Target, a mobile element protein from Nonomuraea: MGINVELLRHEPPARPLAKGKRQERPVFTVLEQVIDWDGLLPQLLGRVYNSGRTPTIDRIDPHGYVIFDEAQVRSLLVELPQLAKVAHEESEQQMVRELQRLSTACLATPGLQLCFNGD

Starting antibody Fv, with VH and VL each numbered sequentially: VH: EVQLVESGGGLVKPGGSLRLSCAASGFTISTSVMHWVRQTPEKRLEWVATISSARGKTYFPDSVKGRFTISRDNAKNSLYLQMNSLRAEDTAVYYCARQNSGSTPLNRPDIFVWGQGTTVTVSS VL: DIVMTQTPLSLSVTPGQPASISCKSSQRVNRYTGNSYLNWYLQKPGQSPQLLIYYASNRYSGVPDRFSGSGSGTDFTLKISRVEAEDVGVYYCMQDKKFPYTFGGGTKVEIK

Structure prediction before any mutation:
């Protein structure tokens, strides 16, 4: 599989943490997920990597994860047409349309984030 | 309504071959990720094959890799499992299963819609 | 491979009483940000498996609220608050975090 994409809502603790304690891991609710069954996203990313036109897209690591906040999702949405230009097959074009939809949904509600999960 | 109907099961000797079919209705098979899952006589469930929707990429566990092949015929809206070099441990009820490709809202996942199964018995 | 261990192997329950089934995975079945890729299925007598719970705690559409899932990481629980006759069958947990997808050995639930 390739890089899965998740629309996240950050969940604050239900109650304030005890004094001197902190939450070791952020708590998220996953609102939507796109599963990259065919491994299309790493191939698309490789076609624009280090082009000078996609600095936000270039941060996506096929072997790790990255979480984009609102400002970064705005930058991603601006860059997605560059990814669309290198999407040659219908399935690749559909992947780009899904990224556009998730990015738009992320920006439509304050406090949402977008996560790219590689292997 | 989505329906999956498996066929092609039967009795086969060790080392033999068998081809299972799964006829799909109510959806276009090329738009879904499709799986084969088997249930042994001991009622254990085992995943045995996956084919992706877009490029038809295939995945298998080590227990069947090299012996089983998964394919589909979009014109017939059908999924197939070719089983070669069959062993006694391949005796099971074989289910085909559908999973939607693309985005899946967490409140409505279509992770597996199962058929009714077809029985394969590998015995001397 | 991720090994899924279910306990108990069987339950005999008086109607209206609670039931609890444990599923433990040999590895974590969650990614960094997401819920656990842990599903629960029920196979009623003579039927194919049907989805009850996905992502450890979310009830599938049409599943009664007496079913609840909990847990994270490697330890998961399915609870039935009041067992009814229609709940008889074999319950399976399943992880779909990574291939090979693997199932627990099953828990048979019967009415006493």

Every structure here, and every gain, loss or lack of change, is a computational estimate rather than a measurement.

## Step 1: CDR-H2

Q: Does the VH A54G/R55L variant lose affinity for the target?

A: Yes, predicted affinity is lost. VH R55 forms salt bridges with target E89 and E92 and a hydrogen bond with target Q43, while the VH A54 backbone bonds to target D38. The variant cannot be placed reliably. Leucine cannot supply arginine's polar contacts and glycine may loosen the loop, so either could be responsible.

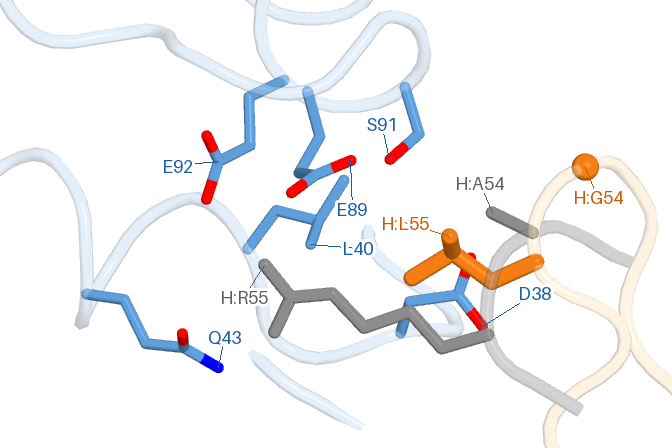
VH A54G/R55L near target D38, Q43, E89 and E92, with old side chains gray, new ones orange and target residues blue. Dashes in these pictures mark polar contacts in a single prediction; the description keeps to bonds found in a majority of the models.

## Step 2: CDR-L1 and CDR-L2

Q: Does VL N30V/T33N/Y55R make a better or a worse binder?

A: A worse binder, by prediction. In the baseline, VL T33 nestles against target L8, F28, I67 and C115, VL Y55 hydrogen-bonds to target Q33, and VL N30 grazes target R25. Asparagine may be too polar for threonine's hydrophobic surroundings, but no dependable structure emerges to show this.

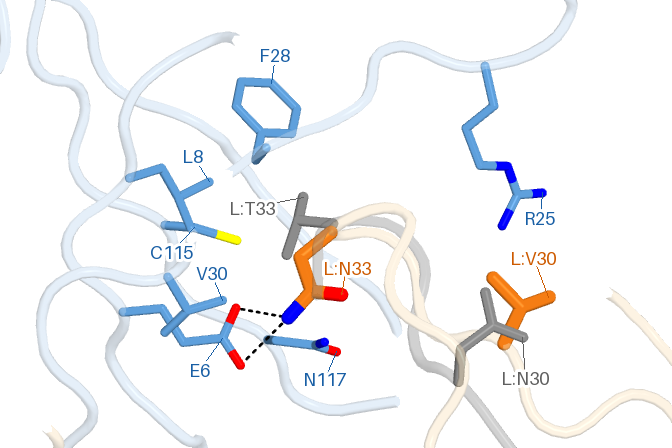
VL N30V/T33N near target L8, R25, F28 and C115.

## Step 3: CDR-H3 and CDR-L1

Q: Would VH L106W with VL Y32W be a gain or a loss for binding?

A: A predicted loss. VH L106 rests against target V30 and L31, and VL Y32 against target Y65 and I67. Tryptophan may be too bulky at either site, though the new contacts are uncertain.

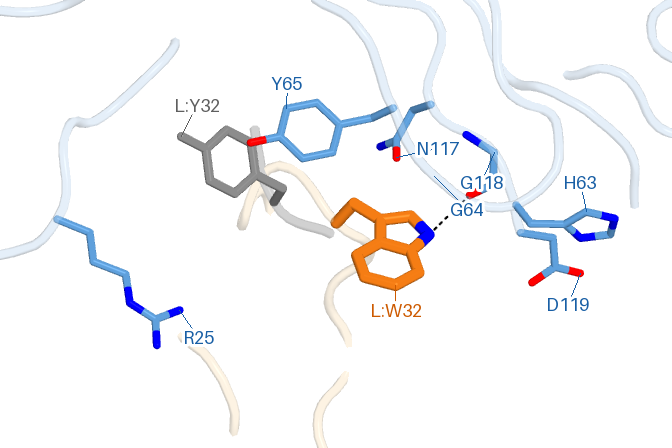
VL Y32W near target R25, Y65 and N117.

## Step 4: CDR-H2 and CDR-L1

Q: Is binding gained or reduced with VH Y59V and VL R31L?

A: Reduced, in the model. VH Y59 and VL R31 hydrogen-bond to the target backbone at W37 and G118, respectively. Hydrocarbon side chains cannot do that, which may explain the decline, but the variant's position on the target is unresolved.

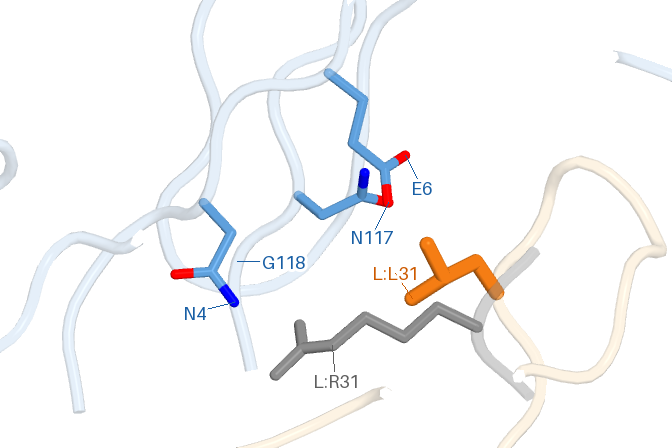
VL R31L near target N117 and G118.

## Step 5: CDR-H2 and CDR-H3

Q: Does the VH S52A/P105D variant lose affinity?

A: Yes, computed affinity falls. VH S52 touches target W37 and hydrogen-bonds to target D38, while VH P105 brushes target L31. Without a trustworthy model of the variant, the missing serine hydroxyl and the new charge in CDR-H3 both remain plausible causes.

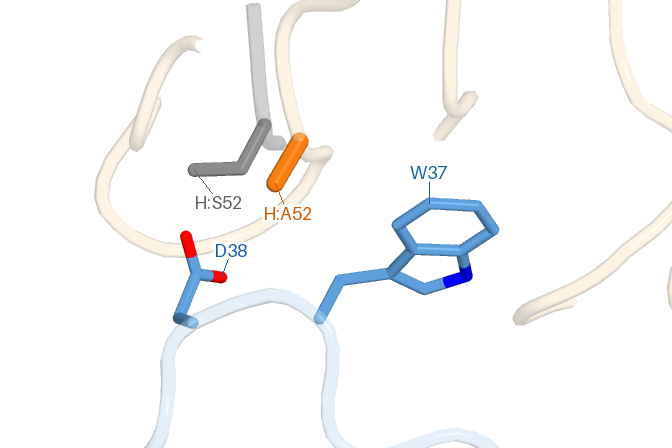
VH S52A beside target W37 and D38.

## Step 6: CDR-H2 and CDR-L1

Q: Would you expect a better or a worse binder from VH A54N with VL Y32V?

A: A worse one is expected. VH A54 bonds through its backbone to target D38, and VL Y32 lies against target Y65 and I67. Asparagine might crowd the first site, or valine fit the second poorly, but the new arrangement is too uncertain to tell.

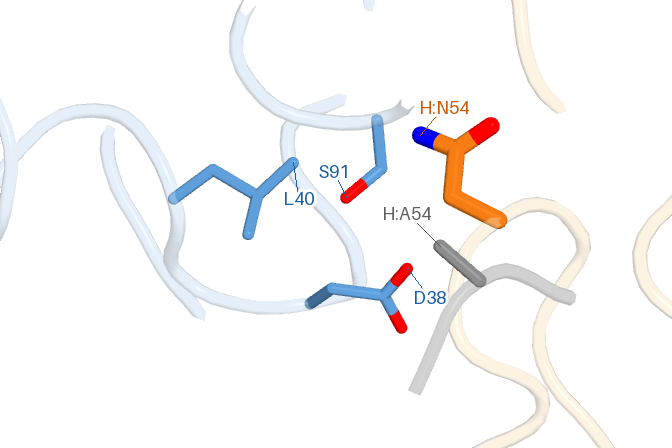
VH A54N near target D38, L40 and S91.

## Step 7: CDR-H2 and CDR-L1

Q: Would VH S53P with VL N35L be a gain or a loss?

A: A large predicted gain, and this becomes the baseline. Both old residues only skim the target. Now VH P53 presses against target W37 and VL L35 against target V30. Elsewhere, VH P105 gains contact with target E32, while hydrogen bonds from VH Y59 to target W37 and VL Y37 to target E6 disappear. Added nonpolar contact, perhaps with a stiffer CDR-H2, seems to outweigh those losses, though neither replacement can be credited alone.

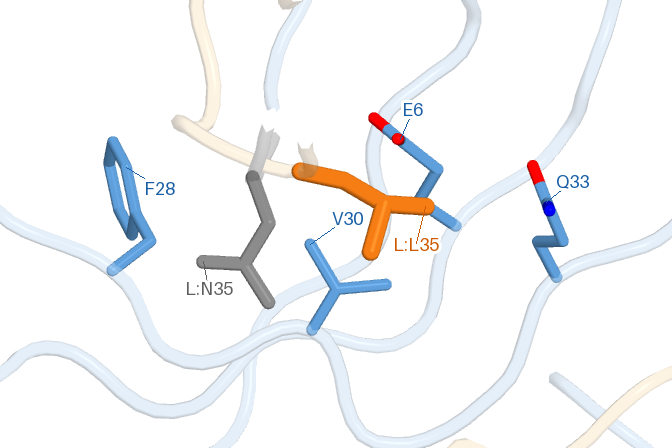
VL N35L near target F28, V30 and Q33.

## Step 8: CDR-H2 and CDR-L1

Q: Is binding gained or reduced with VH Y59E and VL Y32I?

A: Neither; predicted binding is about the same, and the baseline stays. VH Y59 is by now marginal to the interface, and glutamate finds no lasting partner. VL I32 keeps tyrosine's contact with target Y65 but drops target R25 and I67, suggesting that the aromatic ring is dispensable.

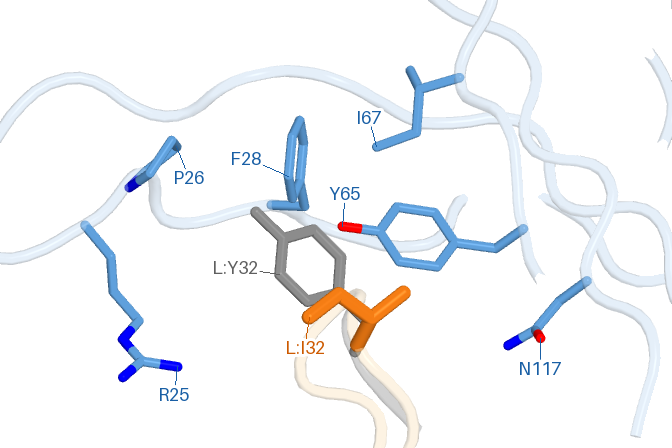
VL Y32I near target R25, Y65 and I67.

## Step 9: CDR-H2 and CDR-L3

Q: Does the variant with VH S52T and VL Y101F lose affinity?

A: No, it gains predicted affinity, and both replacements join the baseline. VH T52 retains serine's contact with target W37 and hydrogen bond to target D38. VL F101 settles against target W37, which tyrosine scarcely reached, and VH A54 adds contact with target D38. A more hydrophobic enclosure for the tryptophan may explain the pair's benefit.

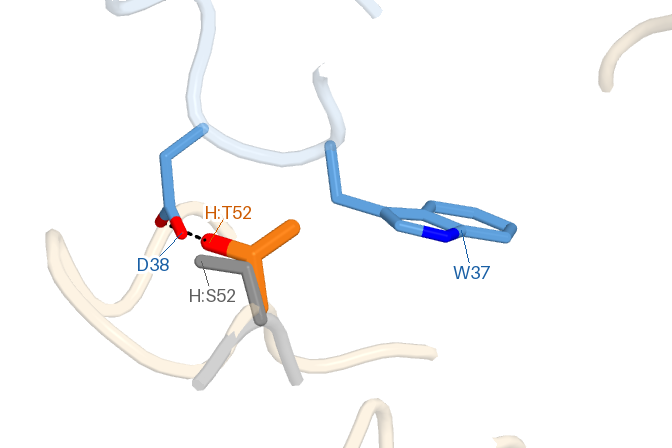
VH S52T beside target W37 and D38.

## Step 10: CDR-L1

Q: Does VL T33S/L35N turn this into a better or a worse binder?

A: A worse binder, as modelled. VL S33 keeps the hydrogen bond to target E6 but loses threonine's contacts with target L8, F28 and C115. VL N35 still touches target V30, while VH T104 and VL Y37 lose their hydrogen bonds to target Q33. Threonine's methyl group probably matters, though removing the leucine may also contribute.

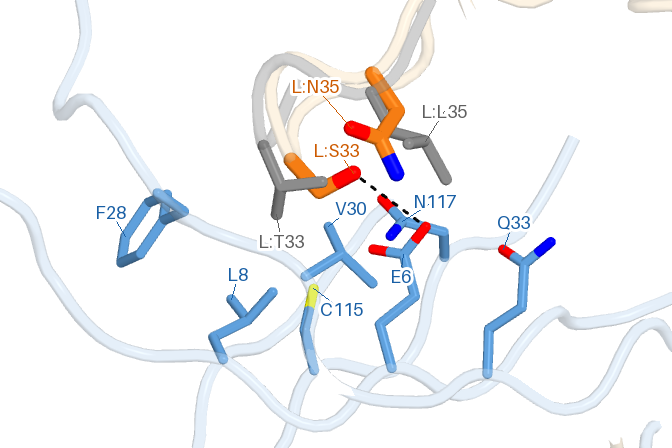
VL T33S/L35N near target E6, L8, F28, V30 and C115.

## Step 11: CDR-H3, CDR-L1 and CDR-L3

Q: Would VH D110G with VL Y32P/K97L be a gain or a loss?

A: Neither one; computed binding is comparable, so the baseline is unchanged. VL P32 holds on to target Y65 but gives up target R25 and I67. Before and after, VH position 110 has no stable target contact and VL position 97 only grazes target M1. Nearby, VH S103 trades a hydrogen bond with target E32 for one with target E98. These changes appear to be minor or to cancel.

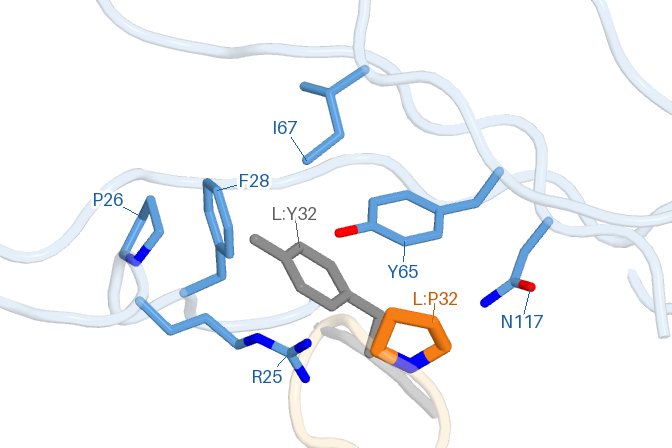
VL Y32P near target R25, Y65 and I67.

## Step 12: CDR-H3 and CDR-L1

Q: Is binding gained or reduced with VH G102Y/I111K and VL Y32P?

A: Gained, by prediction, and all three enter the baseline. Where VH G102 hardly met target Q33, tyrosine lies against target E32 and hydrogen-bonds to it. VH K111, like isoleucine, makes no persistent contact, and VL P32 again keeps only target Y65. VL F99 gains contact with target W37, and VL R28 no longer sits near the like-charged target R25. The new tyrosine is a plausible source of the gain, but it is never tested alone.

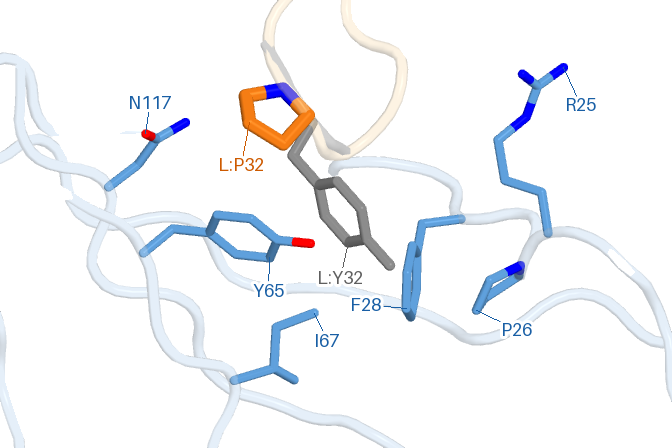
VL Y32P with target R25, F28, Y65 and I67.

## Step 13: CDR-H3 and CDR-L1

Q: Does the variant with VH S103K and VL T33L lose affinity?

A: Yes, predicted affinity drops sharply. VH S103 hydrogen-bonds to target Q33 through both backbone and side chain, whereas lysine ends up against the positively charged target R101. VL L33 leaves threonine's site at target E6, L8 and C115 for target Y65 and I67. Lost hydrogen bonds, charge repulsion and excess bulk may all contribute.

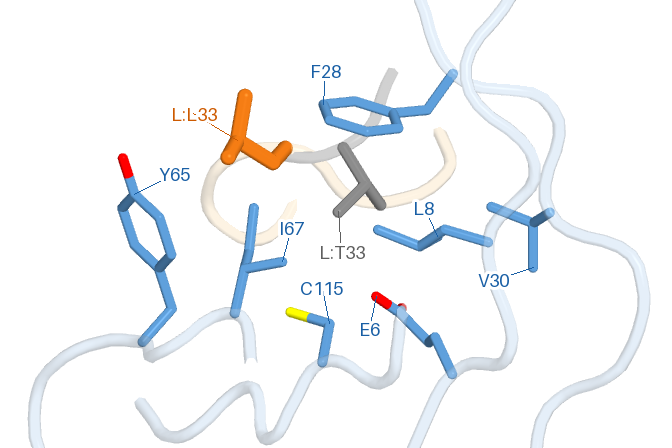
VL T33L near target E6, L8, Y65, I67 and C115.

## Step 14: CDR-H1 and CDR-L1

Q: Do VH V33W and VL P32W make a better or a worse binder?

A: A far worse one, computationally. VH V33 touches target W37 and VL P32 touches target Y65. No reliable complex is found for the variant, so crowding by either large ring is only an inference.

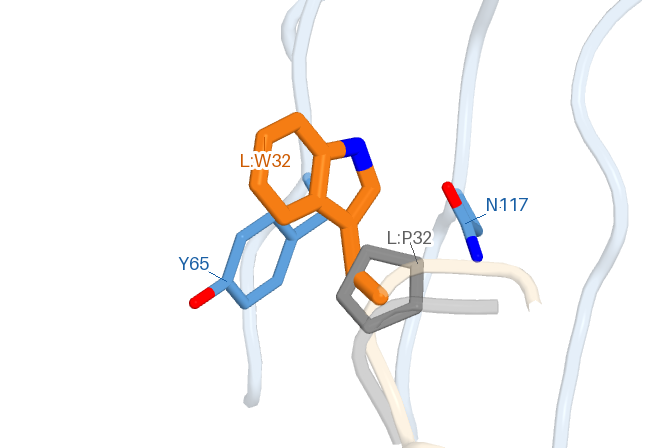
VL P32W, laid onto the earlier design's pose, near target Y65 and N117.

## The resulting design

The best design comes from step 12 and is predicted to bind far better than the start. It carries VH S52T/S53P/G102Y/I111K and VL Y32P/N35L/Y101F, and its interface is modelled with confidence.

Final sequence: VH: EVQLVESGGGLVKPGGSLRLSCAASGFTISTSVMHWVRQTPEKRLEWVATITPARGKTYFPDSVKGRFTISRDNAKNSLYLQMNSLRAEDTAVYYCARQNSYSTPLNRPDKFVWGQGTTVTVSS VL: DIVMTQTPLSLSVTPGQPASISCKSSQRVNRPTGLSYLNWYLQKPGQSPQLLIYYASNRYSGVPDRFSGSGSGTDFTLKISRVEAEDVGVYYCMQDKKFPFTFGGGTKVEIK

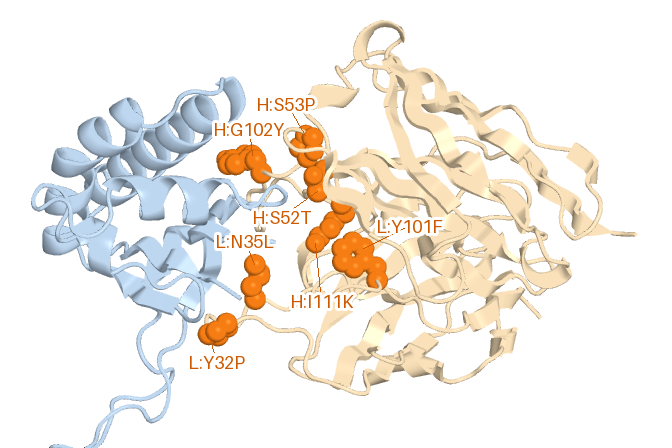
The whole final complex, with the target pale blue, the binder pale orange and side chains that differ from the start as orange spheres.

## What this target wants

The predictions favor a close, largely nonpolar enclosure for target W37, formed by VH V33, T52 and Q99 with VL F99 and F101. Beside it, they favor a hydroxyl at VH 52 and proline at VH 53 against target D38, and arginine at VH 55 reaching target E89 and E92.

In CDR-H3, VH S101 and S103 pair with the target backbone at I35 and Q33, and tyrosine at VH 102 engages target E32. In CDR-L1, the favored choices are threonine at VL 33, whose small, partly polar side chain suits target E6, L8 and C115, and leucine at VL 35 against target V30. VL 32 tolerates proline or isoleucine.

Because replacements always come in groups, the warnings are inferences. The predictions argue against tryptophan at VH 33, VH 106 or VL 32, against stripping polar groups from VH 52 or 55, against replacing VL T33, and against a positive charge at VH 103 near target R101.